Client: My target is a putative 3-methyladenine DNA glycosylase from Lactobacillus johnsonii: MNYTEFFTNRSTSEISKDLLGRTLSYNNGEEILSGTIVEAEAYVGVKDRAAHSYGGRRSPANEGLYRPGGSLYIYSQRQYFFFDVSCQEEGEPQGVLIRAIDPLTGIDTMIKNRSGKTGPLLTNGPGKMMQALGITSRKWDLVDLNDSPFDIDIDHKREIEEIVALPRVGINQSDPEWAQKKLRFIVSGNPYVSDIKKKDIKKNHGFI

The starting design is a 66-residue minibinder: NDEEFREGLLADLKTIRMIIAMLEKAVSAGDVSPAGSNDIANLTHLLGRAIRIAARRVREYKEAQQ

Computed backbone of the complex, before any changes:
Amino acid sequence: MNYTEFFTNRSTSEISKDLLGRTLSYNNGEEILSGTIVEAEAYVGVKDRAAHSYGGRRSPANEGLYRPGGSLYIYSQRQYFFFDVSCQEEGEPQGVLIRAIDPLTGIDTMIKNRSGKTGPLLTNGPGKMMQALGITSRKWDLVDLNDSPFDIDIDHKREIEEIVALPRVGINQSDPEWAQKKLRFIVSGNPYVSDIKKKDIKKNHGFI
Amino acid sequence: NDEEFREGLLADLKTIRMIIAMLEKAVSAGDVSPAGSNDIANLTHLLGRAIRIAARRVREYKEAQQ
Repeated sequence: MNYTEFFTNRSTSEISKDLLGRTLSYNNGEEILSGTIVEAEAYVGVKDRAAHSYGGRRSPANEGLYRPGGSLYIYSQRQYFFFDVSCQEEGEPQGVLIRAIDPLTGIDTMIKNRSGKTGPLLTNGPGKMMQALGITSRKWDLVDLNDSPFDIDIDHKREIEEIVALPRVGINQSDPEWAQKKLRFIVSGNPYVSDIKKKDIKKNHGFI
Repeated sequence: NDEEFREGLLADLKTIRMIIAMLEKAVSAGDVSPAGSNDIANLTHLLGRAIRIAARRVREYKEAQQ
């Protein structure tokens, strides 16, 4: 399977769930920084009141969502950057936001990039994750994943004990239907899931 | 052209060398058990991809010279 097939052959929600347990990697030119994806959110296009493409909005700032599935959409808010991959065919502006990874390689560099923070605080949120990876610009926005220094392992994933669907975080709350839609998917019990309570953390991090 | 091919292939080799170094470190100093070796699994996946990229570059360059 190639990235185009992976990011177009199913609903964006199913793609988002299937990303859990797969490794996201970034080659910074000196080492590989990587982690297992444990939290992802689906944004389902022009009818989605939480999506940047709601109502058919299209600008240079969100053009990545309109590119063919498997294209990077990197955007900024305040001081943070965010990592989305477009889903569906060109002109259909759906995407998946990667919200958290459970680190595998490059952890010392992630600690440096996060000003000495350790453990879940490295990558337990989408802005934190990108800061840990050392992403400080939109340089890779609009780039095909295949042509970027990023990799998502679509051939192998870790077996997950339980996936949980939850409402999305940090979205407009004025429309209860969309605010409450369960389009955020997590590896239950993983310590790197954003806002997880200590009592819910599992020793196996939610993997079998 | 020859210069673009040379530069591209040298960049591919740099990536391969970097992944091998990380993999050697992970094998030598890391947890190699099935449960603790997810970093080794990822690095071997990336090594395979990097080698295929280099191999494709060589093949396509030779085909273009026919």

How does it sit?

Consultant: All structures and outcomes here are computed, not measured. Two helices lie against the target's strands and loops. On helix 1, M18, I19 and M22 cover the target's E30 to I32 stretch. On helix 2, N42 hydrogen-bonds to target S25 and S34, L43 and L46 rest on target I32, and H45 and R49 hold target D151.

Client: Does predicted binding survive N38F intact?

Consultant: Yes, it is modelled as about the same. On helix 2, asparagine meets target L104 and R158, whereas phenylalanine lies along target H156, K157 and R158. The trade brings no clear benefit, so the start remains the current lead.

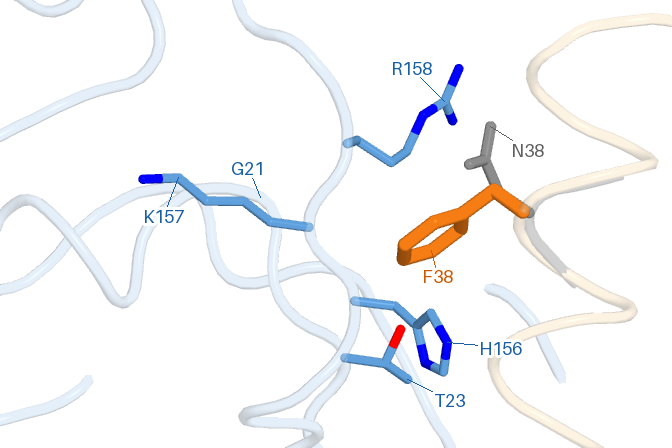
N38F near target H156, K157 and R158, with the old side chain gray, the new one orange and target residues blue. These views use one predicted model apiece and draw its polar contacts as dashes; the description keeps to bonds found in a majority of the models.

Client: Is the K14Q variant expected to bind more tightly than the current lead?

Consultant: No, far less tightly in the prediction. Both side chains only graze target G29 from helix 1. Losing a positive charge near an acidic loop may matter, but the contacts don't explain so large a drop.

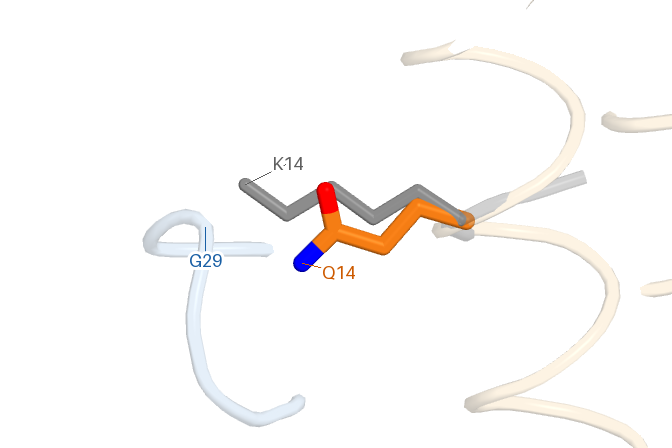
K14Q beside target G29.

Client: How does D39F alter recognition of the target?

Consultant: Predicted recognition is essentially unchanged. On helix 2, aspartate skims target L104 and T105, while phenylalanine settles against L104. However, the binder shifts and its N38 loses contacts, perhaps cancelling any gain.

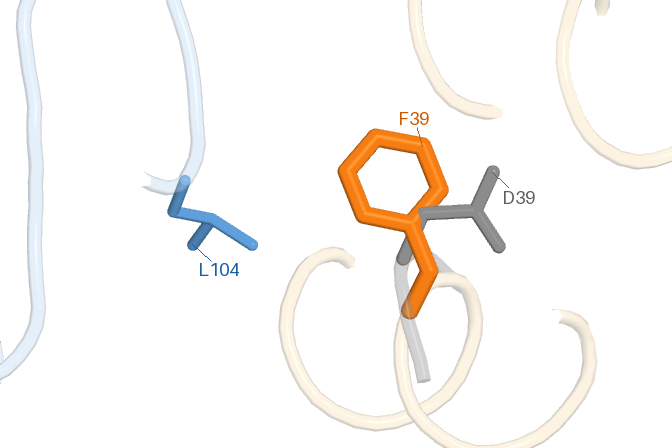
D39F beside target L104.

Client: Does modelled binding withstand N38E+L46S+R49T?

Consultant: No, it is predicted to weaken greatly, with no reliable placement of the binder. The swaps remove a leucine resting on target I32 and an arginine paired with target D151, though none can be blamed individually.

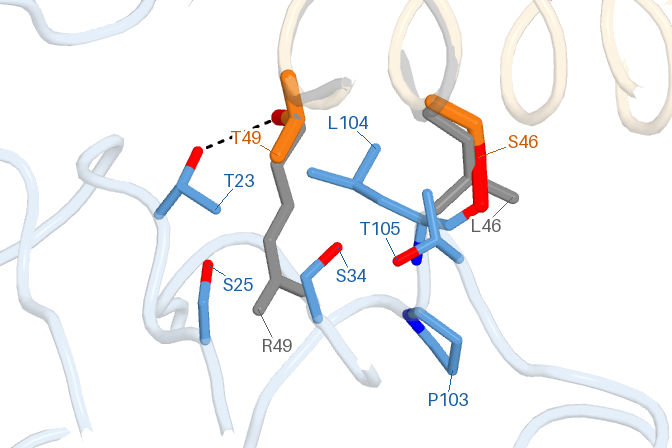
R49T and L46S, with target T23, S25, S34 and L104.

Client: Should the D39M variant bind more tightly?

Consultant: No, predicted affinity stays about level. Methionine finds no lasting partner where aspartate brushed target L104 and T105, and the binder shifts. Hydrophobicity alone seems insufficient here.

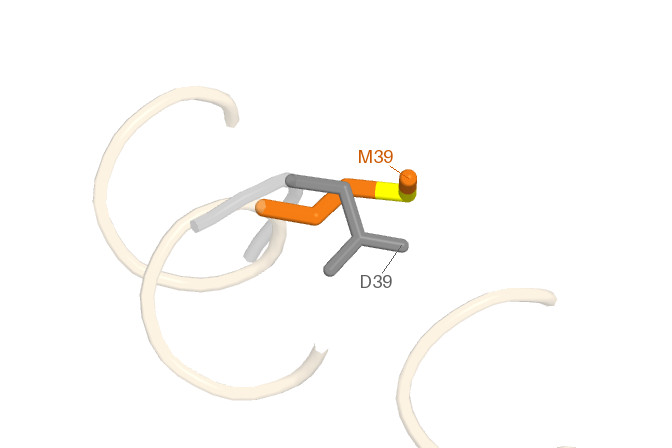
D39M, with the old binder overlaid on the new pose.

Client: What does M22Y+H45K+R49S do to recognition?

Consultant: Predicted recognition worsens sharply, and no dependable pose emerges. M22 lay against target E31 and I32, while H45 and R49 both held target D151. Disturbing that hold is a plausible cause, but these swaps aren't separated.

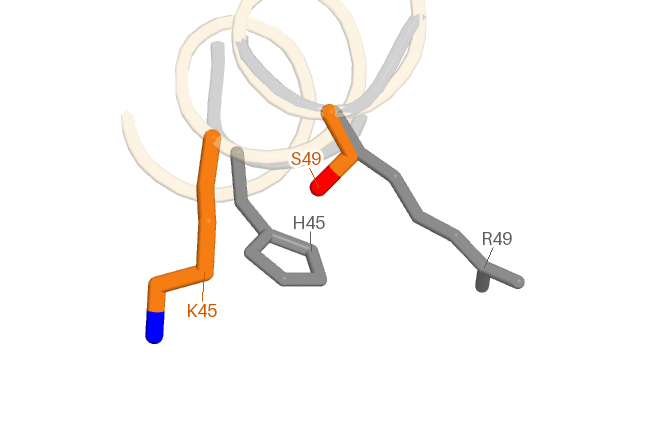
R49S and H45K, with the old binder overlaid on the new pose.

Client: Does predicted binding survive H45R?

Consultant: No, it weakens in the model. Histidine hydrogen-bonds to target D151 and touches D153; arginine keeps neither contact, and the binder moves. Fit apparently matters more here than simply offering positive charge to an acidic patch.

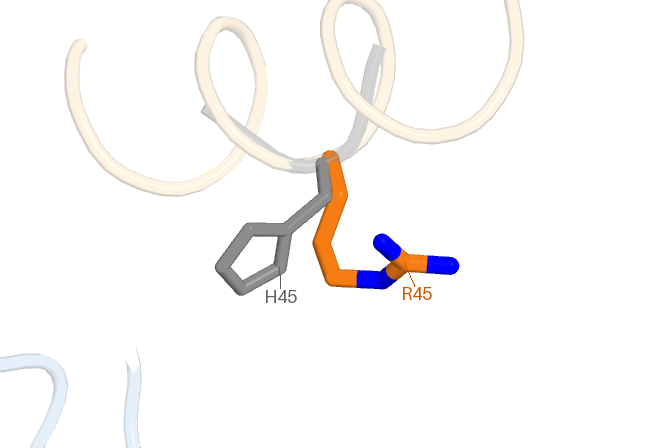
H45R, with the old binder overlaid on the new pose.

Client: Is the R49F variant predicted to bind more tightly?

Consultant: No, computed binding is far weaker. Phenylalanine reaches target S25, I32, F150 and D151 in a shifted pose, but cannot reproduce arginine's salt bridge to D151 or hydrogen bond to the N146 backbone. Those polar links probably anchor helix 2.

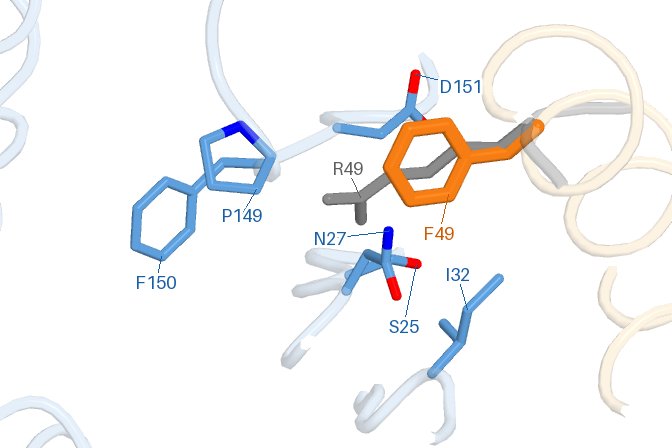
R49F with target S25, I32, F150 and D151.

Client: How does P34K+N38F+N42W alter recognition?

Consultant: Predicted recognition improves, and this becomes the current lead. On helix 2, K34 forms a salt bridge with target E159, where proline had no partner. W42 exchanges asparagine's hydrogen bonds for broad packing across target T23, S34, L104, T105 and D153. N38F alone was neutral, which suggests the other swaps, or the combination, supply the gain.

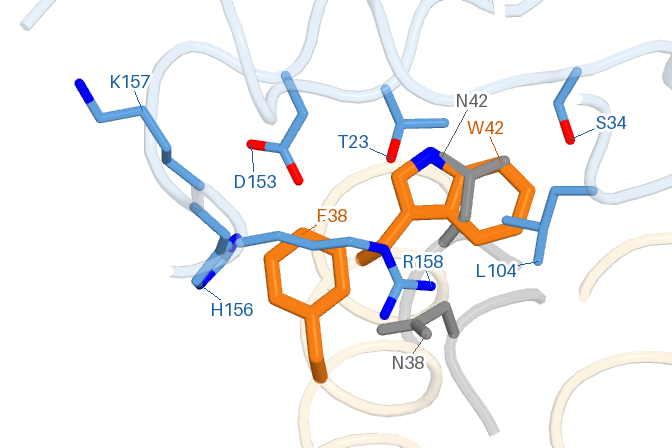
N42W and N38F with target T23, S34, L104, D153 and H156 to R158.

Client: Does modelled binding come through K14N intact?

Consultant: No, it is predicted to weaken. In this lead, K14 pairs with target E30 and hydrogen-bonds to the G29 backbone. Short, neutral asparagine loses both links. Together with K14Q, this suggests lysine's reach and charge matter.

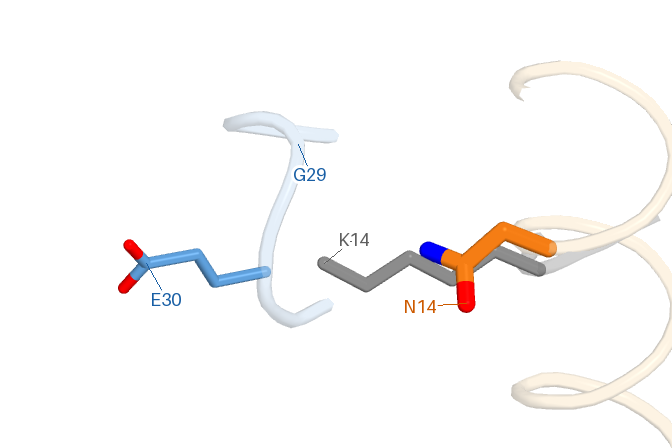
K14N beside target G29 and E30.

Client: Should the M18I+K34P+F38D variant bind more tightly than the current lead?

Consultant: No, slightly less tightly, by prediction. I18 keeps target E30 but loses E31, P34 gives up the bridge to target E159, and D38 trades aromatic packing for a hydrogen bond to target H156. Their separate effects are unresolved.

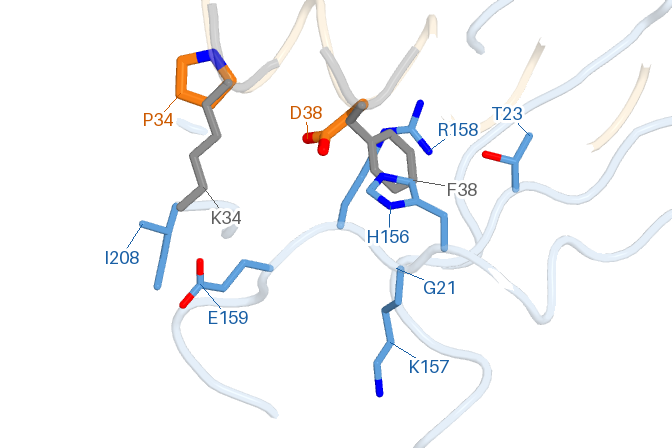
F38D and K34P with target H156 to E159 and I208.

Client: How does M18E+A35D+W42L change recognition?

Consultant: Computed recognition is much worse, with no trustworthy pose. Leucine offers less surface than tryptophan, and E18 puts an acid where methionine met target E30 and E31. Either could contribute; A35 only brushed target R158.

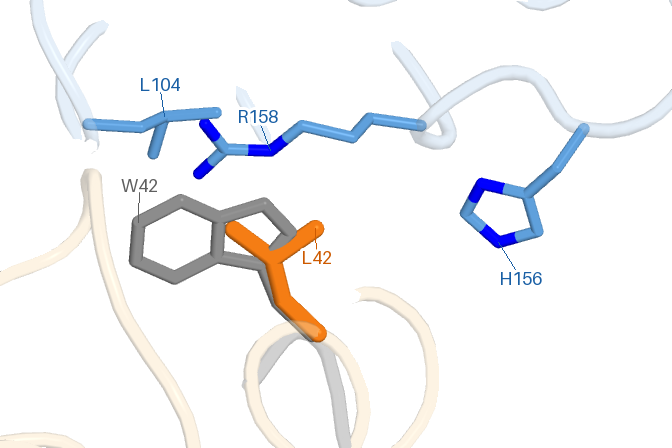
W42L with target L104, H156 and R158.

Client: Does predicted binding survive M18I+K34P+V58I?

Consultant: Yes, essentially intact in the model. Contacts with target E31 and E159 go again, while position 58 on helix 2 stays off the interface. The K34 salt bridge therefore looks dispensable.

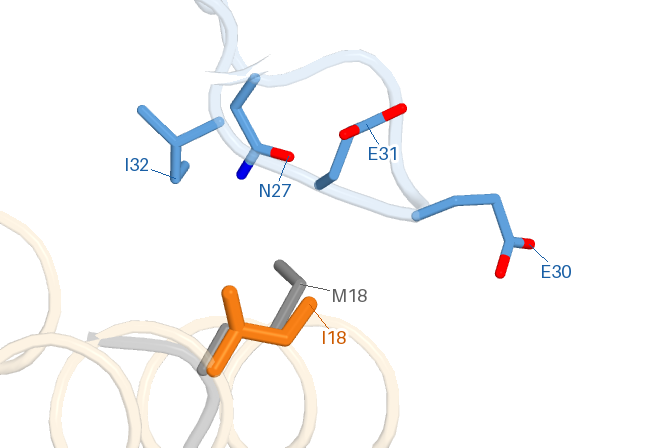
M18I with target N27, E30, E31 and I32.

Client: Is A35D alone expected to tighten binding?

Consultant: No, predicted binding is about as tight. Both residues merely skim target R158 from helix 2. This points toward M18E, W42L or their combination in the earlier collapse.

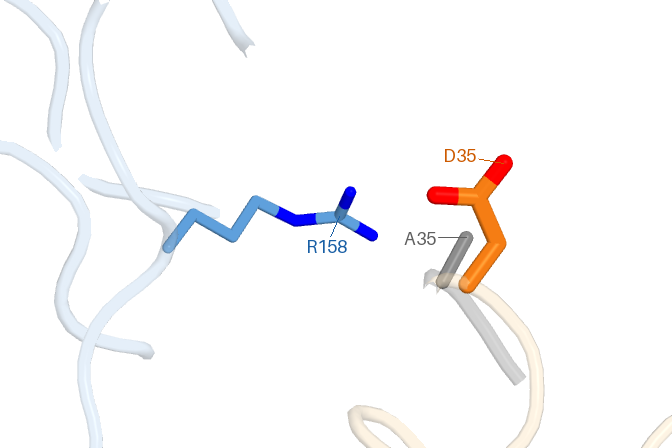
A35D beside target R158.

Client: How does F38D alone alter recognition?

Consultant: Predicted recognition improves slightly, making this the current lead. Aspartate leaves target H156 and K157 but stays against R158, whose positive charge may suit it. Binder K34 also settles against target E159 and I208. The same swap gave no gain alongside M18I+K34P, so context seems to matter.

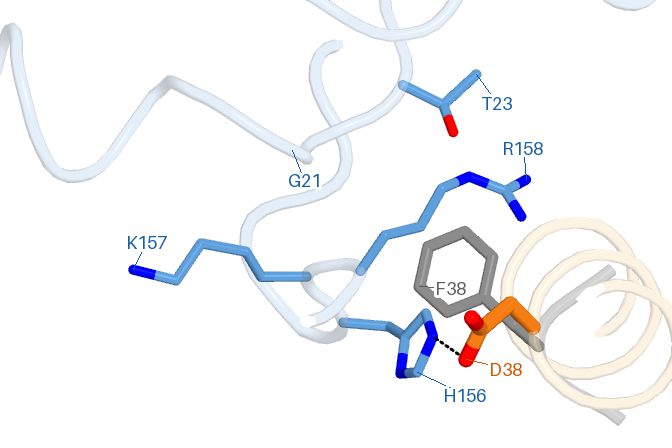
F38D with target H156, K157 and R158.

Client: Does modelled binding hold up with A41S?

Consultant: Yes, it is predicted to stay level. Either small side chain on helix 2 rests against target H156, and the added hydroxyl brings no evident benefit.

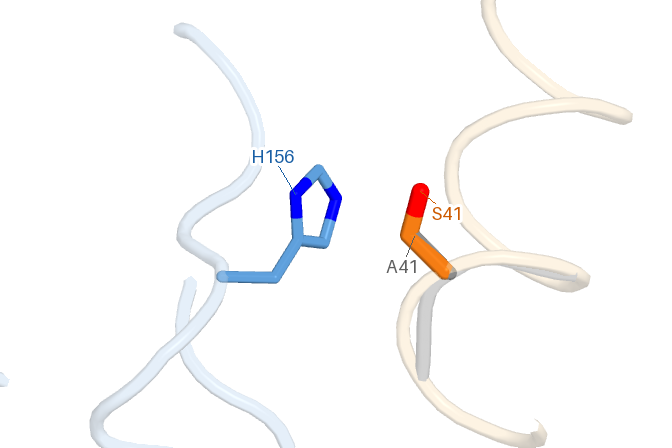
A41S beside target H156.

Client: Should the D38F+D39Y+G48P variant bind more tightly?

Consultant: No, about as tightly in the prediction. F38 regains target H156 and K157, while Y39 trades a salt bridge with target R158 for packing against L104 and T105. Position 48 has no steady partner either way, though proline can strain a helix. Gains and costs may cancel.

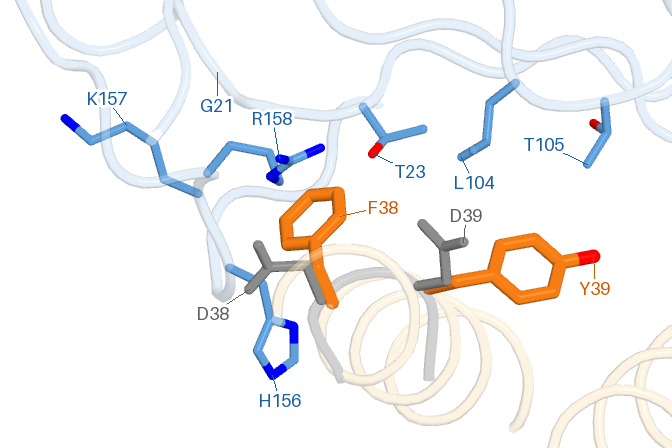
D38F and D39Y with target L104, T105 and H156 to R158.

Client: What does T15L+A35W+W42N do to recognition?

Consultant: Predicted recognition worsens greatly, leaving the pose uncertain. On helix 1, leucine cannot keep threonine's hydrogen bond to target N27. Position 35 gains bulk, and position 42 loses its broad ring. Both variants replacing W42 fare badly, though neither isolates it.

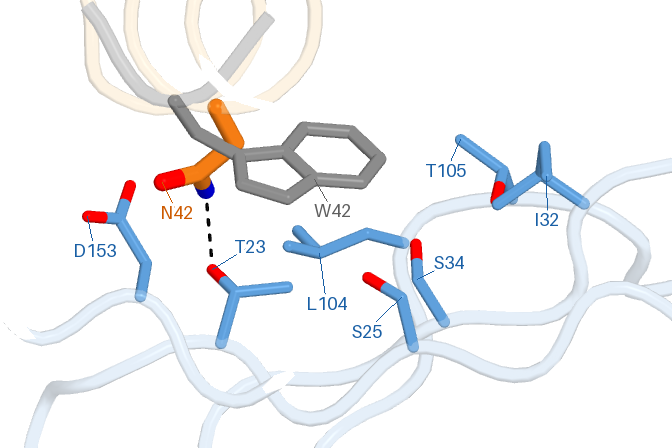
W42N with target T23, S25, S34, T105 and D153.

Client: Does predicted binding survive D39Y alone?

Consultant: Yes, and it improves slightly in the model, so this becomes the current lead. Tyrosine gives up the bridge to target R158 and lies against L104 and T105, apparently a worthwhile exchange. D38F, G48P or both may have masked that gain earlier. Phenylalanine and methionine were neutral here in the starting design, so tyrosine itself or its changed surroundings could be responsible.

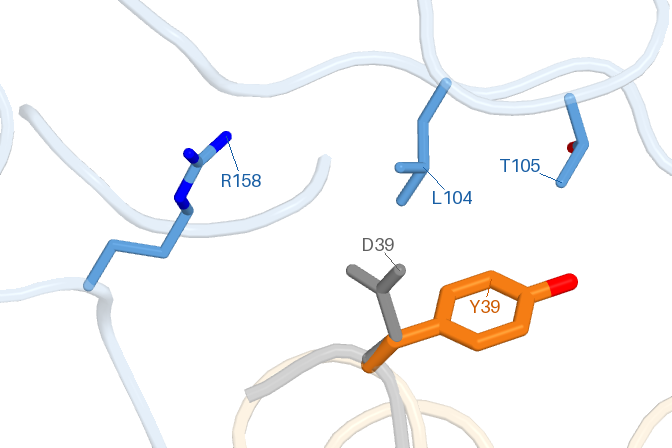
D39Y with target L104, T105 and R158.

Client: Which design is best overall?

Consultant: The one carrying P34K+N38D+D39Y+N42W, predicted to bind far better than the start: NDEEFREGLLADLKTIRMIIAMLEKAVSAGDVSKAGSDYIAWLTHLLGRAIRIAARRVREYKEAQQ

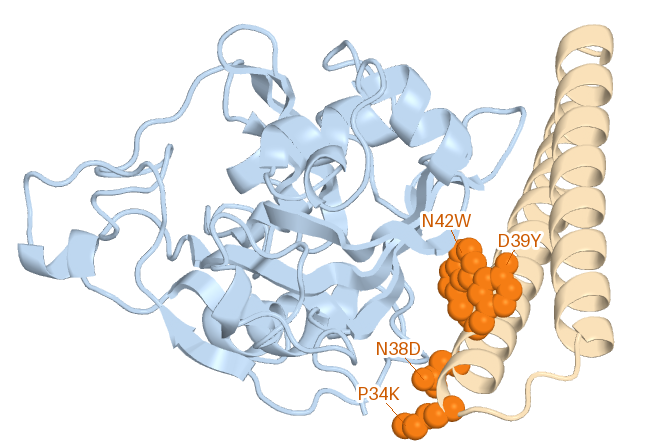
The final complex, with the target pale blue, the binder pale orange and side chains that differ from the start as orange spheres.

Client: What does this target want from a binder?

Consultant: The predictions favor aromatic packing flanked by polar anchors. On helix 2, that means tryptophan at 42 across target T23, I32, S34 and L104, tyrosine at 39 against target L104 and T105, and histidine at 45 and arginine at 49 holding the acidic patch around target D151. On helix 1, they favor lysine at 14 facing target E30. Hydrophobic I19 and L46 cover target I32, though neither is varied alone.

Aspartate at binder position 38 offers a small predicted edge, while 34, 35, 41 and 58 tolerate some change. The predictions argue against neutral amides at 14, arginine at 45, phenylalanine at 49 and, less certainly, smaller side chains at 42.